Researcher: The target is an HPF/RaiA family ribosome-associated protein from Polaromonas.

Target sequence: MQVIFESRDTEGRQFQALAEQRVRFVLRRLSWLVPQANIRLSDVNGPRGGIDKRCQVEFTTQGSGRIISTATAANWRAALEGALARAARRIVRSVQRSQVRERMQPRQALFATDL

Starting nanobody sequence: EVQLQASGGGLVQAGGSLRLSCAASGRTSSIYGMAWFRQAPGKEREFVTAINWSSGSTSYTDSVKGRFTISRDNAKNTVYLEMNSLKPEDTAVYYCATLVPRGRRPTSLDDLENYWGQGTQVTVSS

In silico complex, binder last:
């Protein structure tokens, strides 16, 4: 799995090692499903402060396209964790949706979905 | 809980074709997707292609696009890999893999498991 890290903010660049470690840990069972992860940090409010750190996480998935999730927080770590948690939940929900369709309508899915 | 059986490997001349198959047995109603990987001597196992089980969406590594085709037969719980225009650099052991949720309703990524089949040898002579 390749992890690409970008930060528009100089302070944010210090978080590259943490961000890569967190992504690799979160996806440790899914490395073949997500060959690439992009992490982008930015400061959305500038000098005004507050809840102004933004993290965007983009997972390139095999067979399912891209998953893009963002979070904002008062600090870089919280923004990263929020974006990772949202992206992880989207993967889990995708699996859950696939399971529900299989259990509820196996024969109907054959006629309605594949035709 | 899922067993994968890969077959169809062999020796073929460069420019030739082979068709691999991978049959799944056991708890196959929970399969999320299936994939082919390959491992050449002295190299790490690399992704080749995958198919999403419910949607049929596919993906390919760049080196095989236009030459390899993954397909599925849901009735037989089987995926196929049609390999055309084979090159010596395609020589490897080919493995099939699947991603399956642990239990009925996964709540985290830790509830997702991989199962691997035994490999089948593909040898492409120059």
């Amino acid at each position: 799995m390749q992890v690409i890290f970008e930060s528009r903010d100089t302070e944010g660049r210090q978080f590259q090692a943490l961000a890569e470690q967190r992504v690799r840990f979160v996806l440790r069972r899914l490395s073949w499903l997500v060959p690439q992860a992009n992490i982008r940090l930015s400061d959305v409010n500038g000098p005004r402060g507050g809840i102004d750190k933004r993290c965007q996480v983009e997972f390139t998935t095999q067979g399912s396209g891209r998953i893009i999730s963002t979070a904002t927080a008062a600090n870089w770590r919280a923004a990263l964790e929020g974006a990772l948690a949202r992206a992880a939940r989207r993967i889990v929900r995708s699996v859950q949706r696939s399971q529900v369709r299989e259990r509820m309508q196996p024969r109907q899915a054959l006629f309605a979905t594949d035709l | 809980e899922v067993q994968l059986q890969a077959s169809g490997g062999g020796l073929v001349q460069a420019g030739g074709s082979l068709r691999l198959s991978c049959a799944a047995s056991g708890r196959t109603s929970s399969i999320y997707g299936m994939a082919w990987f390959r491992q050449a001597p002295g190299k790490e196992r690399e992704f080749v292609t995958a198919i999403n089980w419910s949607s049929g969406s596919t993906s390919y590594t760049d080196s095989v696009k236009g030459r390899f085709t993954i397909s599925r037969d849901n009735a037989k719980n089987t995926v196929y890999l049609e390999m055309n225009s084979l090159k010596p650099e395609d020589t490897a052991v080919y493995y099939c893999a699947t991603l399956v949720p642990r239990g009925r309703r996964p709540t985290s990524l830790d509830d997702l498991e991989n199962y691997w089949g035994q490999g089948t040898q593909v040898t492409v002579s120059s």

Modeller: Every structure and binding effect here is inferred by computation, not measured.

Researcher: Would the P106L variant hurt the binder's grip on the target?

Modeller: No, predicted binding holds steady. In the binder's CDR3, Pro106 rests against the target's helical Val95 and Gln96, with a backbone hydrogen bond to Gln96. Leucine keeps these and also reaches target Val92. However, binder Arg104 loses its backbone bond to target Gln99, and binder Leu112 leaves Val95, so gains and losses may cancel. The starting design remains the template, the one each new candidate is built on.

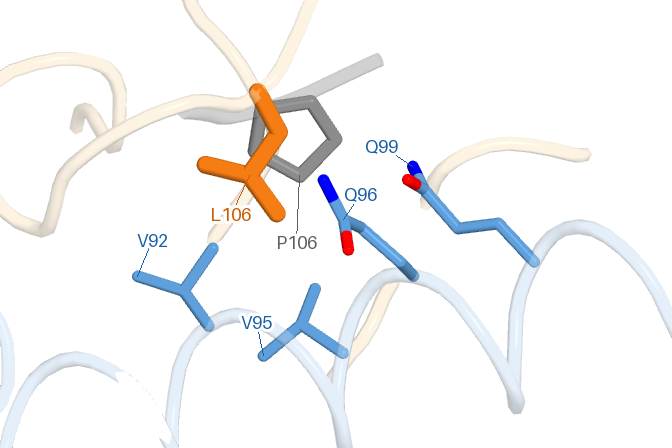
P106L beside target Val92, Val95, Gln96 and Gln99, with the old side chain gray, the new one orange and target residues blue. Only one of the repeated predictions is pictured each time, with dashes for its possible hydrogen bonds; only those that persist from model to model count as bonds in the text.

Researcher: Is binding lost with P101F?

Modeller: No, it's predicted to be preserved. Proline and phenylalanine at this CDR3 position both lie against target Val95 and Gln99, so the larger ring finds no new partner. Binder Ser54 picks up target Ser98 and Glu102 while binder Leu112 loses Val95, with no net benefit. The template stays.

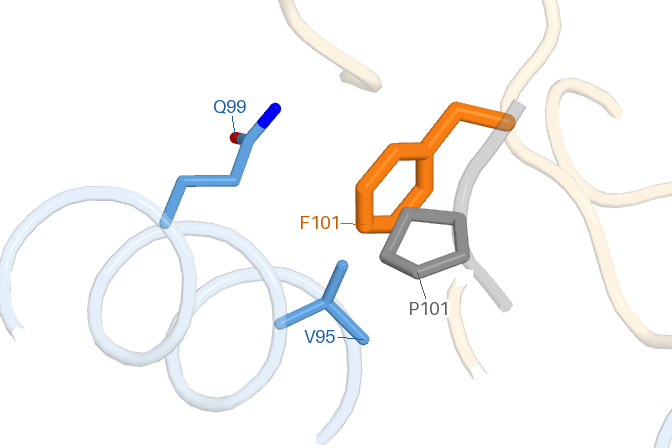
P101F with target Val95 and Gln99.

Researcher: In the computational model, does N114D tighten or loosen the complex?

Modeller: It loosens the modelled complex. Asn114 in CDR3 hydrogen-bonds to target Trp32 and the backbone of target Arg29. Aspartate loses both bonds and only grazes Arg29. It is nearly the same shape as asparagine but cannot donate a hydrogen bond, which may be what this site needs. Asn114 is kept.

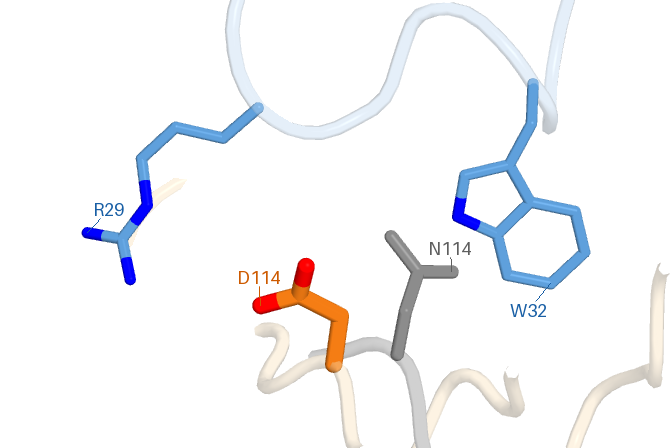
N114D with target Arg29 and Trp32.

Researcher: Would L99M together with P101L hurt the binder's grip?

Modeller: No, the pair is predicted to improve it. In CDR3, Met99 keeps leucine's contacts with target Leu30 and Trp32 and extends to Leu33, plausibly because its longer, flexible chain suits this hydrophobic patch. Binder Leu101 covers target Val95 and Gln99 as proline does. The pose shifts, parting binder Arg102 from the similarly charged target Arg29, and binder Leu112 from Val95. Neither mutation can be credited alone, and both enter the template.

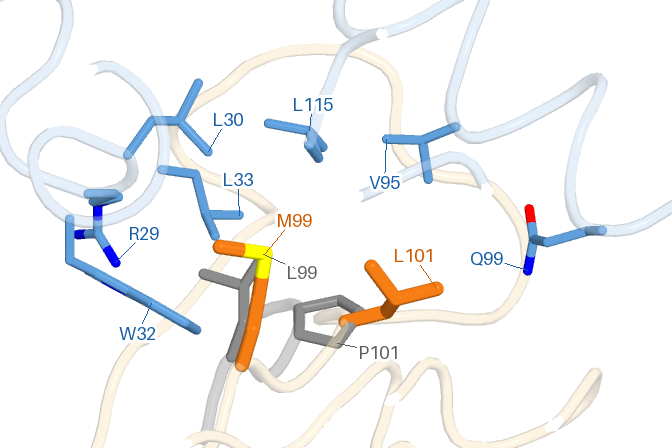
L99M and P101L near target Leu30, Trp32, Leu33, Val95 and Gln99, with the old binder laid onto the new pose.

Researcher: Is binding lost with A50V?

Modeller: No, the prediction is a gain. Ala50 in CDR2 has no lasting contact with the target, whereas valine just brushes target Leu33. Binder Ala97 also meets target Trp32, and binder Ser59 bonds to the backbone of target Gln62, although binder Arg102 is back near target Arg29. The extra bulk may help mostly by settling its neighbours. Val50 joins the template.

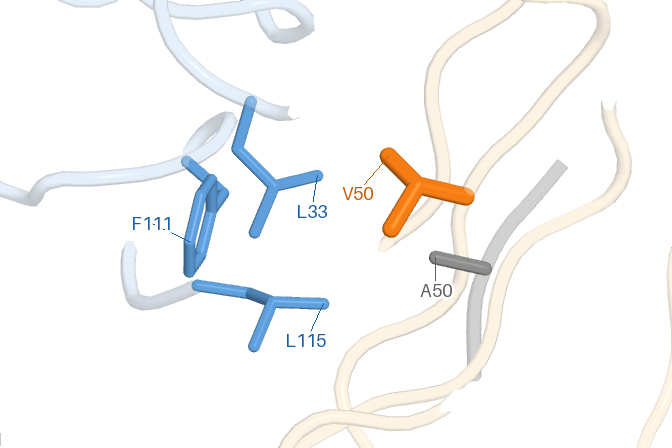
A50V with target Leu33, Phe111 and Leu115.

Researcher: Does P106I tighten or loosen the modelled complex?

Modeller: It tightens the complex in the model. Isoleucine trades proline's packing against target Gln96 and Gln99 for Val92, retains Val95, and makes backbone hydrogen bonds to both glutamines. Further backbone bonds link binder Gly103 to target Gln99 and binder Arg104 to target Arg103, despite the two arginines' like charges. Leucine also reaches Val92 in the earlier candidate, so the advantage may lie in how the loop sits along the helix. Ile106 is carried forward.

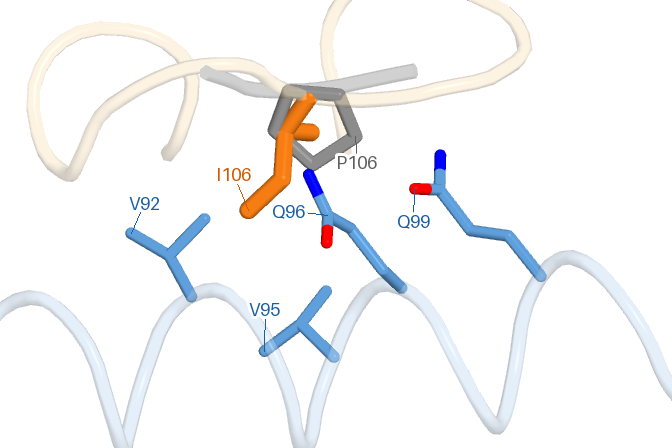
P106I with target Val92, Val95, Gln96 and Gln99.

Researcher: Would combining L112I and N114G hurt the grip?

Modeller: Yes, predicted binding is much weaker. In CDR3, Ile112 retains leucine's backbone bond to target Arg29 and its contact with Leu30. Gly114, having no side chain, gives up asparagine's hold on target Arg29 and Trp32. A new salt bridge from binder Asp110 to Arg29 does not make up the difference. The visible damage is mainly at 114, but this candidate cannot separate the two mutations. Neither is kept.

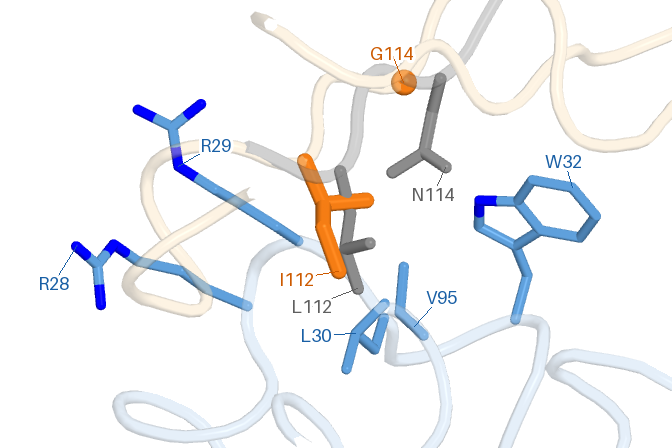
L112I and N114G with target Arg29, Leu30 and Trp32.

Researcher: Is binding lost with I106L?

Modeller: Yes, computed binding declines sharply. Leucine still touches target Val92 and Val95, but the backbone bonds from binder residues 103, 104 and 106 to target Gln99 disappear, as does the one to target Arg103. Isoleucine branches closer to the backbone, which probably holds the loop in a shape that allows these bonds. That would also fit leucine offering no gain over proline. Ile106 stays.

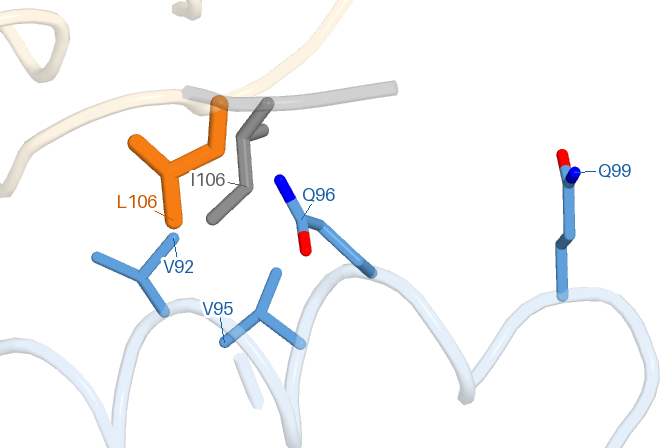
I106L with target Val92, Val95, Gln96 and Gln99.

Researcher: In the model, does L109Y tighten or loosen the complex?

Modeller: It loosens the modelled complex greatly. Leu109 in CDR3 nestles among target Val26, Leu30, Ala88, Ile91 and Val92, a hydrophobic pocket between helices. Tyrosine instead lies against Arg29 and Leu30 and hydrogen-bonds to the Val26 backbone. Its ring and hydroxyl seem too large and polar for the pocket, so the template keeps Leu109.

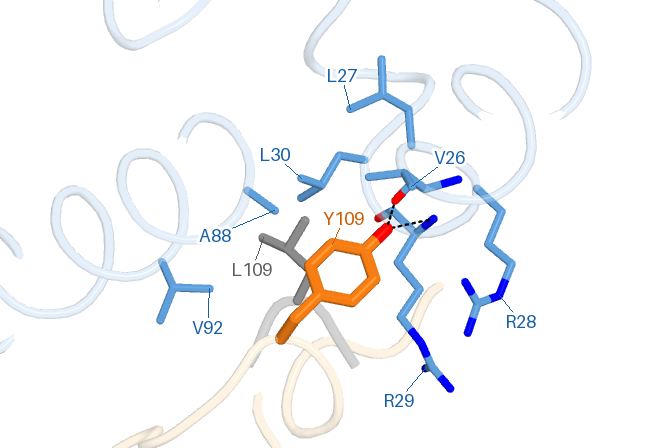
L109Y with target Val26, Arg29, Leu30, Ala88 and Val92.

Researcher: Would the M99W variant hurt the binder's grip?

Modeller: Yes, it is expected to weaken binding. Tryptophan keeps target Leu33 and adds a hydrogen bond to the Arg29 backbone, but loses methionine's contacts with Leu30 and Trp32. Binder Ala35 also comes off Trp32, and binder Leu109 off target Val26, suggesting that the rigid ring disturbs the surrounding fit. Met99 remains.

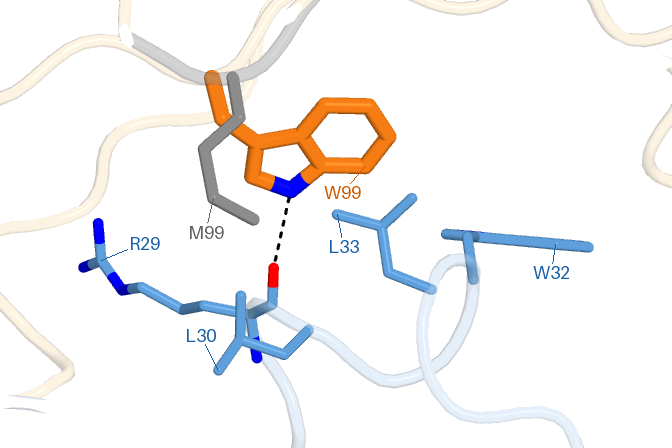
M99W with target Arg29, Leu30, Trp32 and Leu33.

Researcher: Is binding lost with L101P plus R102Y?

Modeller: Yes, predicted binding declines. In CDR3, the restored Pro101 meets target Val95 and Gln99 just as leucine does. Tyr102 removes the like-charge pairing with target Arg29 but finds no stable partner. Binder Ser59 loses its bond to target Gln62, while binder Tyr32 and Leu112 gain contacts along the target helix. These mixed changes don't clearly explain the decline, and the template is unchanged.

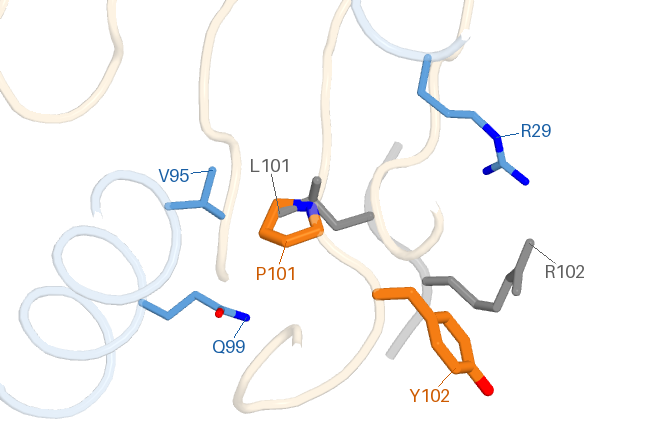
L101P and R102Y with target Arg29, Val95 and Gln99.

Researcher: Does R102K tighten or loosen the modelled complex?

Modeller: Neither; modelled binding is about the same. Lysine keeps the positive charge but, unlike binder Arg102, does not linger near target Arg29. Binder Arg104 meanwhile loses its backbone bond to target Arg103. Any relief from repulsion appears small or offset, and the template retains Arg102.

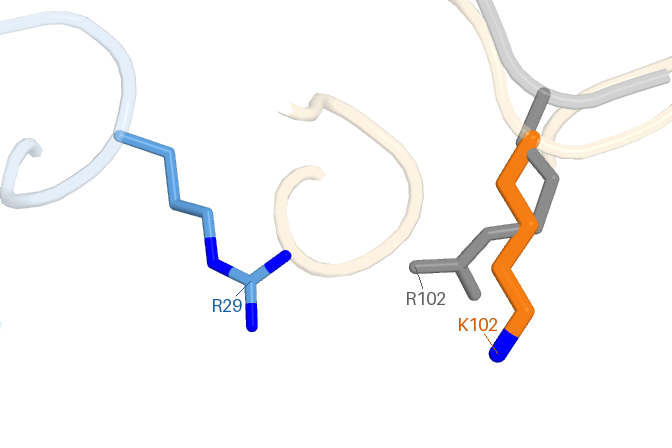
R102K with target Arg29.

Researcher: Would Y32D hurt the grip on the target?

Modeller: Yes, it would weaken predicted binding severely. Tyr32 in CDR1 leans on target Val95, whereas aspartate sits against target Phe111 in a shifted pose. Hydrogen bonds from binder Ser59, Gly103 and Arg104 to target Gln62, Gln99 and Arg103, respectively, are lost too. A small charged group is a poor partner for valine, and the ring may help orient the whole binder. Tyr32 stays.

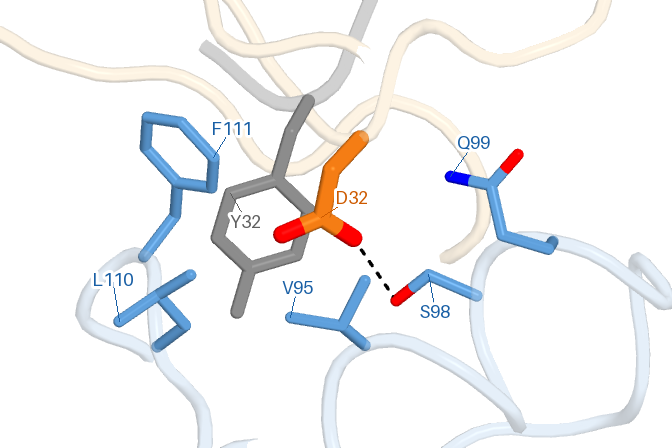
Y32D with target Val95, Gln99 and Phe111.

Researcher: Is binding lost with R104T and T107M together?

Modeller: No, it's preserved in the prediction. In CDR3, Thr104 keeps the backbone bond to target Gln99 and sheds both the bond and the charge conflict with target Arg103, which may balance out. Binder position 107 only skims the target, at Val92 and Gln96 as threonine and at Val92 as methionine. Neither mutation is adopted.

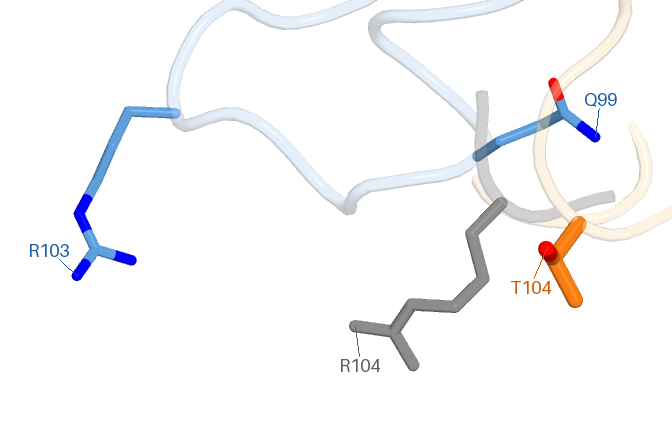
R104T with target Gln99 and Arg103.

Researcher: In the model, does T107Y with L109I tighten or loosen the complex?

Modeller: It loosens the modelled complex considerably. Binder Tyr107 stays peripheral, just grazing target Val92. Binder Ile109 keeps target Leu30, Ala88 and Ile91 but misses Val26 and Val92, and binder Gly103 and Arg105 lose contacts along the helix. Poorer filling of the pocket is a plausible cause, though the tyrosine may contribute. The template stands.

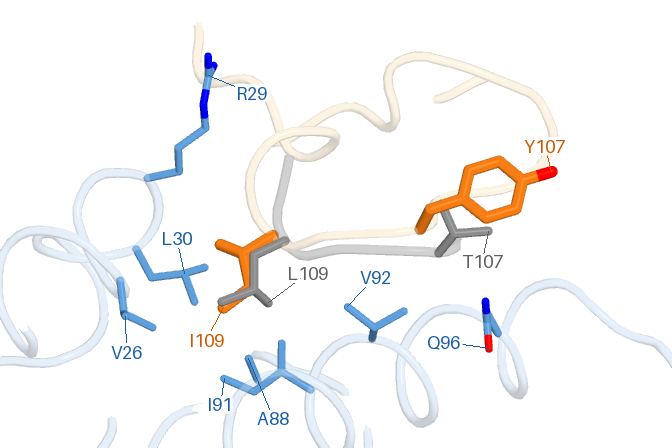
L109I and T107Y with target Val26, Leu30, Ala88, Ile91 and Val92.

Researcher: Would the N114E variant hurt the binder's grip?

Modeller: Yes, binding is predicted to weaken. Glutamate preserves the hydrogen bond and packing with target Trp32, which binder Val50 now touches too, but loses the bond to the target's Arg29 backbone. Like aspartate, it has no hydrogen to offer a backbone carbonyl, supporting the idea that a donor matters here. Asn114 is retained.

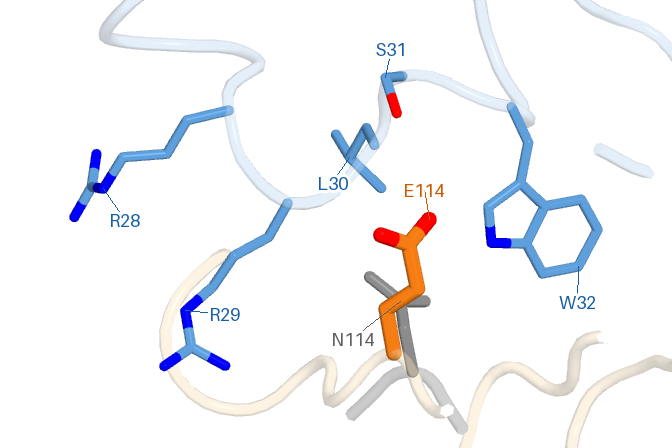
N114E with target Arg29, Leu30 and Trp32.

Researcher: Is binding lost with M99G?

Modeller: Yes, computed binding declines. Where methionine spans target Leu30, Trp32 and Leu33, glycine hardly reaches Trp32. The pose shifts, bringing binder Tyr32 onto target Trp32 and Phe111 and breaking bonds to target Gln62, Gln99 and Arg103. Taken with the tryptophan candidate, this suggests a space that needs filling without crowding. Met99 stays.

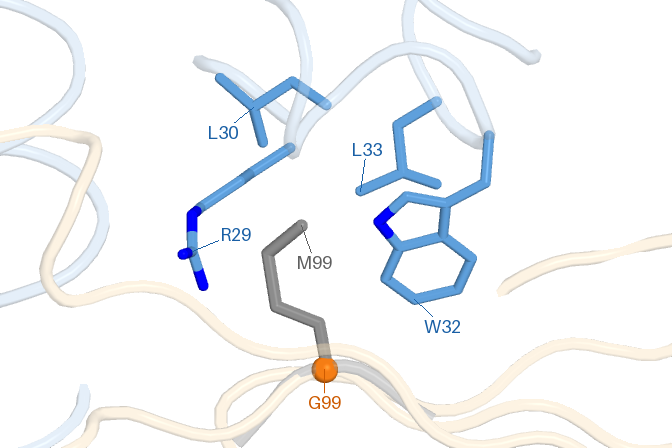
M99G with target Leu30, Trp32 and Leu33.

Researcher: Does L112Q tighten or loosen the modelled complex?

Modeller: It is predicted to loosen it greatly. Binder Leu112 lies against target Leu30 and makes a backbone bond to Arg29. With glutamine, the binder cannot be placed reliably, so its new contacts are unknown. A polar amide may suit this hydrophobic spot poorly, but that is conjecture. Leu112 is kept.

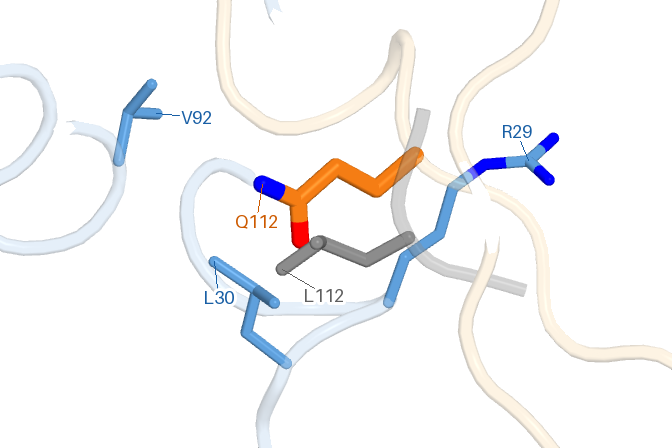
L112Q with target Arg29, Leu30 and Val92.

Researcher: Which design comes out best overall?

Modeller: The template carrying A50V, L99M, P101L and P106I. It is predicted to bind far better than the starting nanobody, and its interface is modelled with confidence.

Final sequence: EVQLQASGGGLVQAGGSLRLSCAASGRTSSIYGMAWFRQAPGKEREFVTVINWSSGSTSYTDSVKGRFTISRDNAKNTVYLEMNSLKPEDTAVYYCATMVLRGRRITSLDDLENYWGQGTQVTVSS

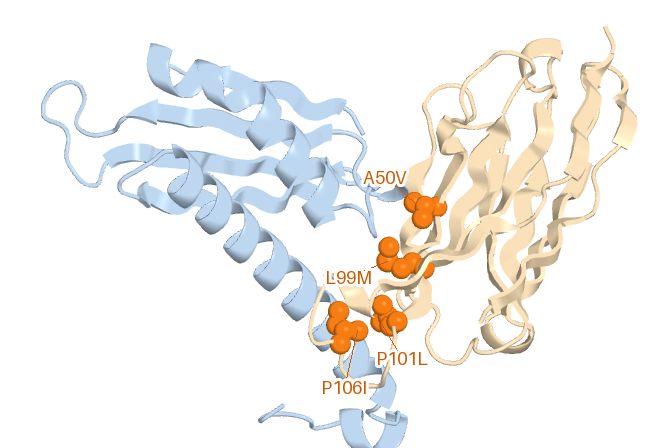
The whole final complex, with the target pale blue, the binder pale orange and side chains that differ from the start as orange spheres.

Researcher: What does this target want from a binder?

Modeller: The predictions favor closely fitted hydrophobic side chains, mostly in CDR3. Binder Leu109 fills the pocket between helices, Leu112 covers target Leu30, and flexible Met99 spans target Leu30, Trp32 and Leu33, with binder Val50 at the edge. Along the target helix bearing Val95, they favor the binder's aromatic Tyr32 and beta-branched Ile106, with backbone bonds from the loop to target Gln96 and Gln99. Binder Leu101 sits there too, though its benefit appears only alongside Met99. At binder position 114, they favor asparagine's neutral amide, which bonds to both target Trp32 and the Arg29 backbone.

Binder positions 102, 104 and 107 tolerate some change. The predictions argue against acidic residues at 32 or 114, glycine or tryptophan at 99, tyrosine at 109 and glutamine at 112. Even leucine and isoleucine should not be assumed interchangeable, as position 106 shows.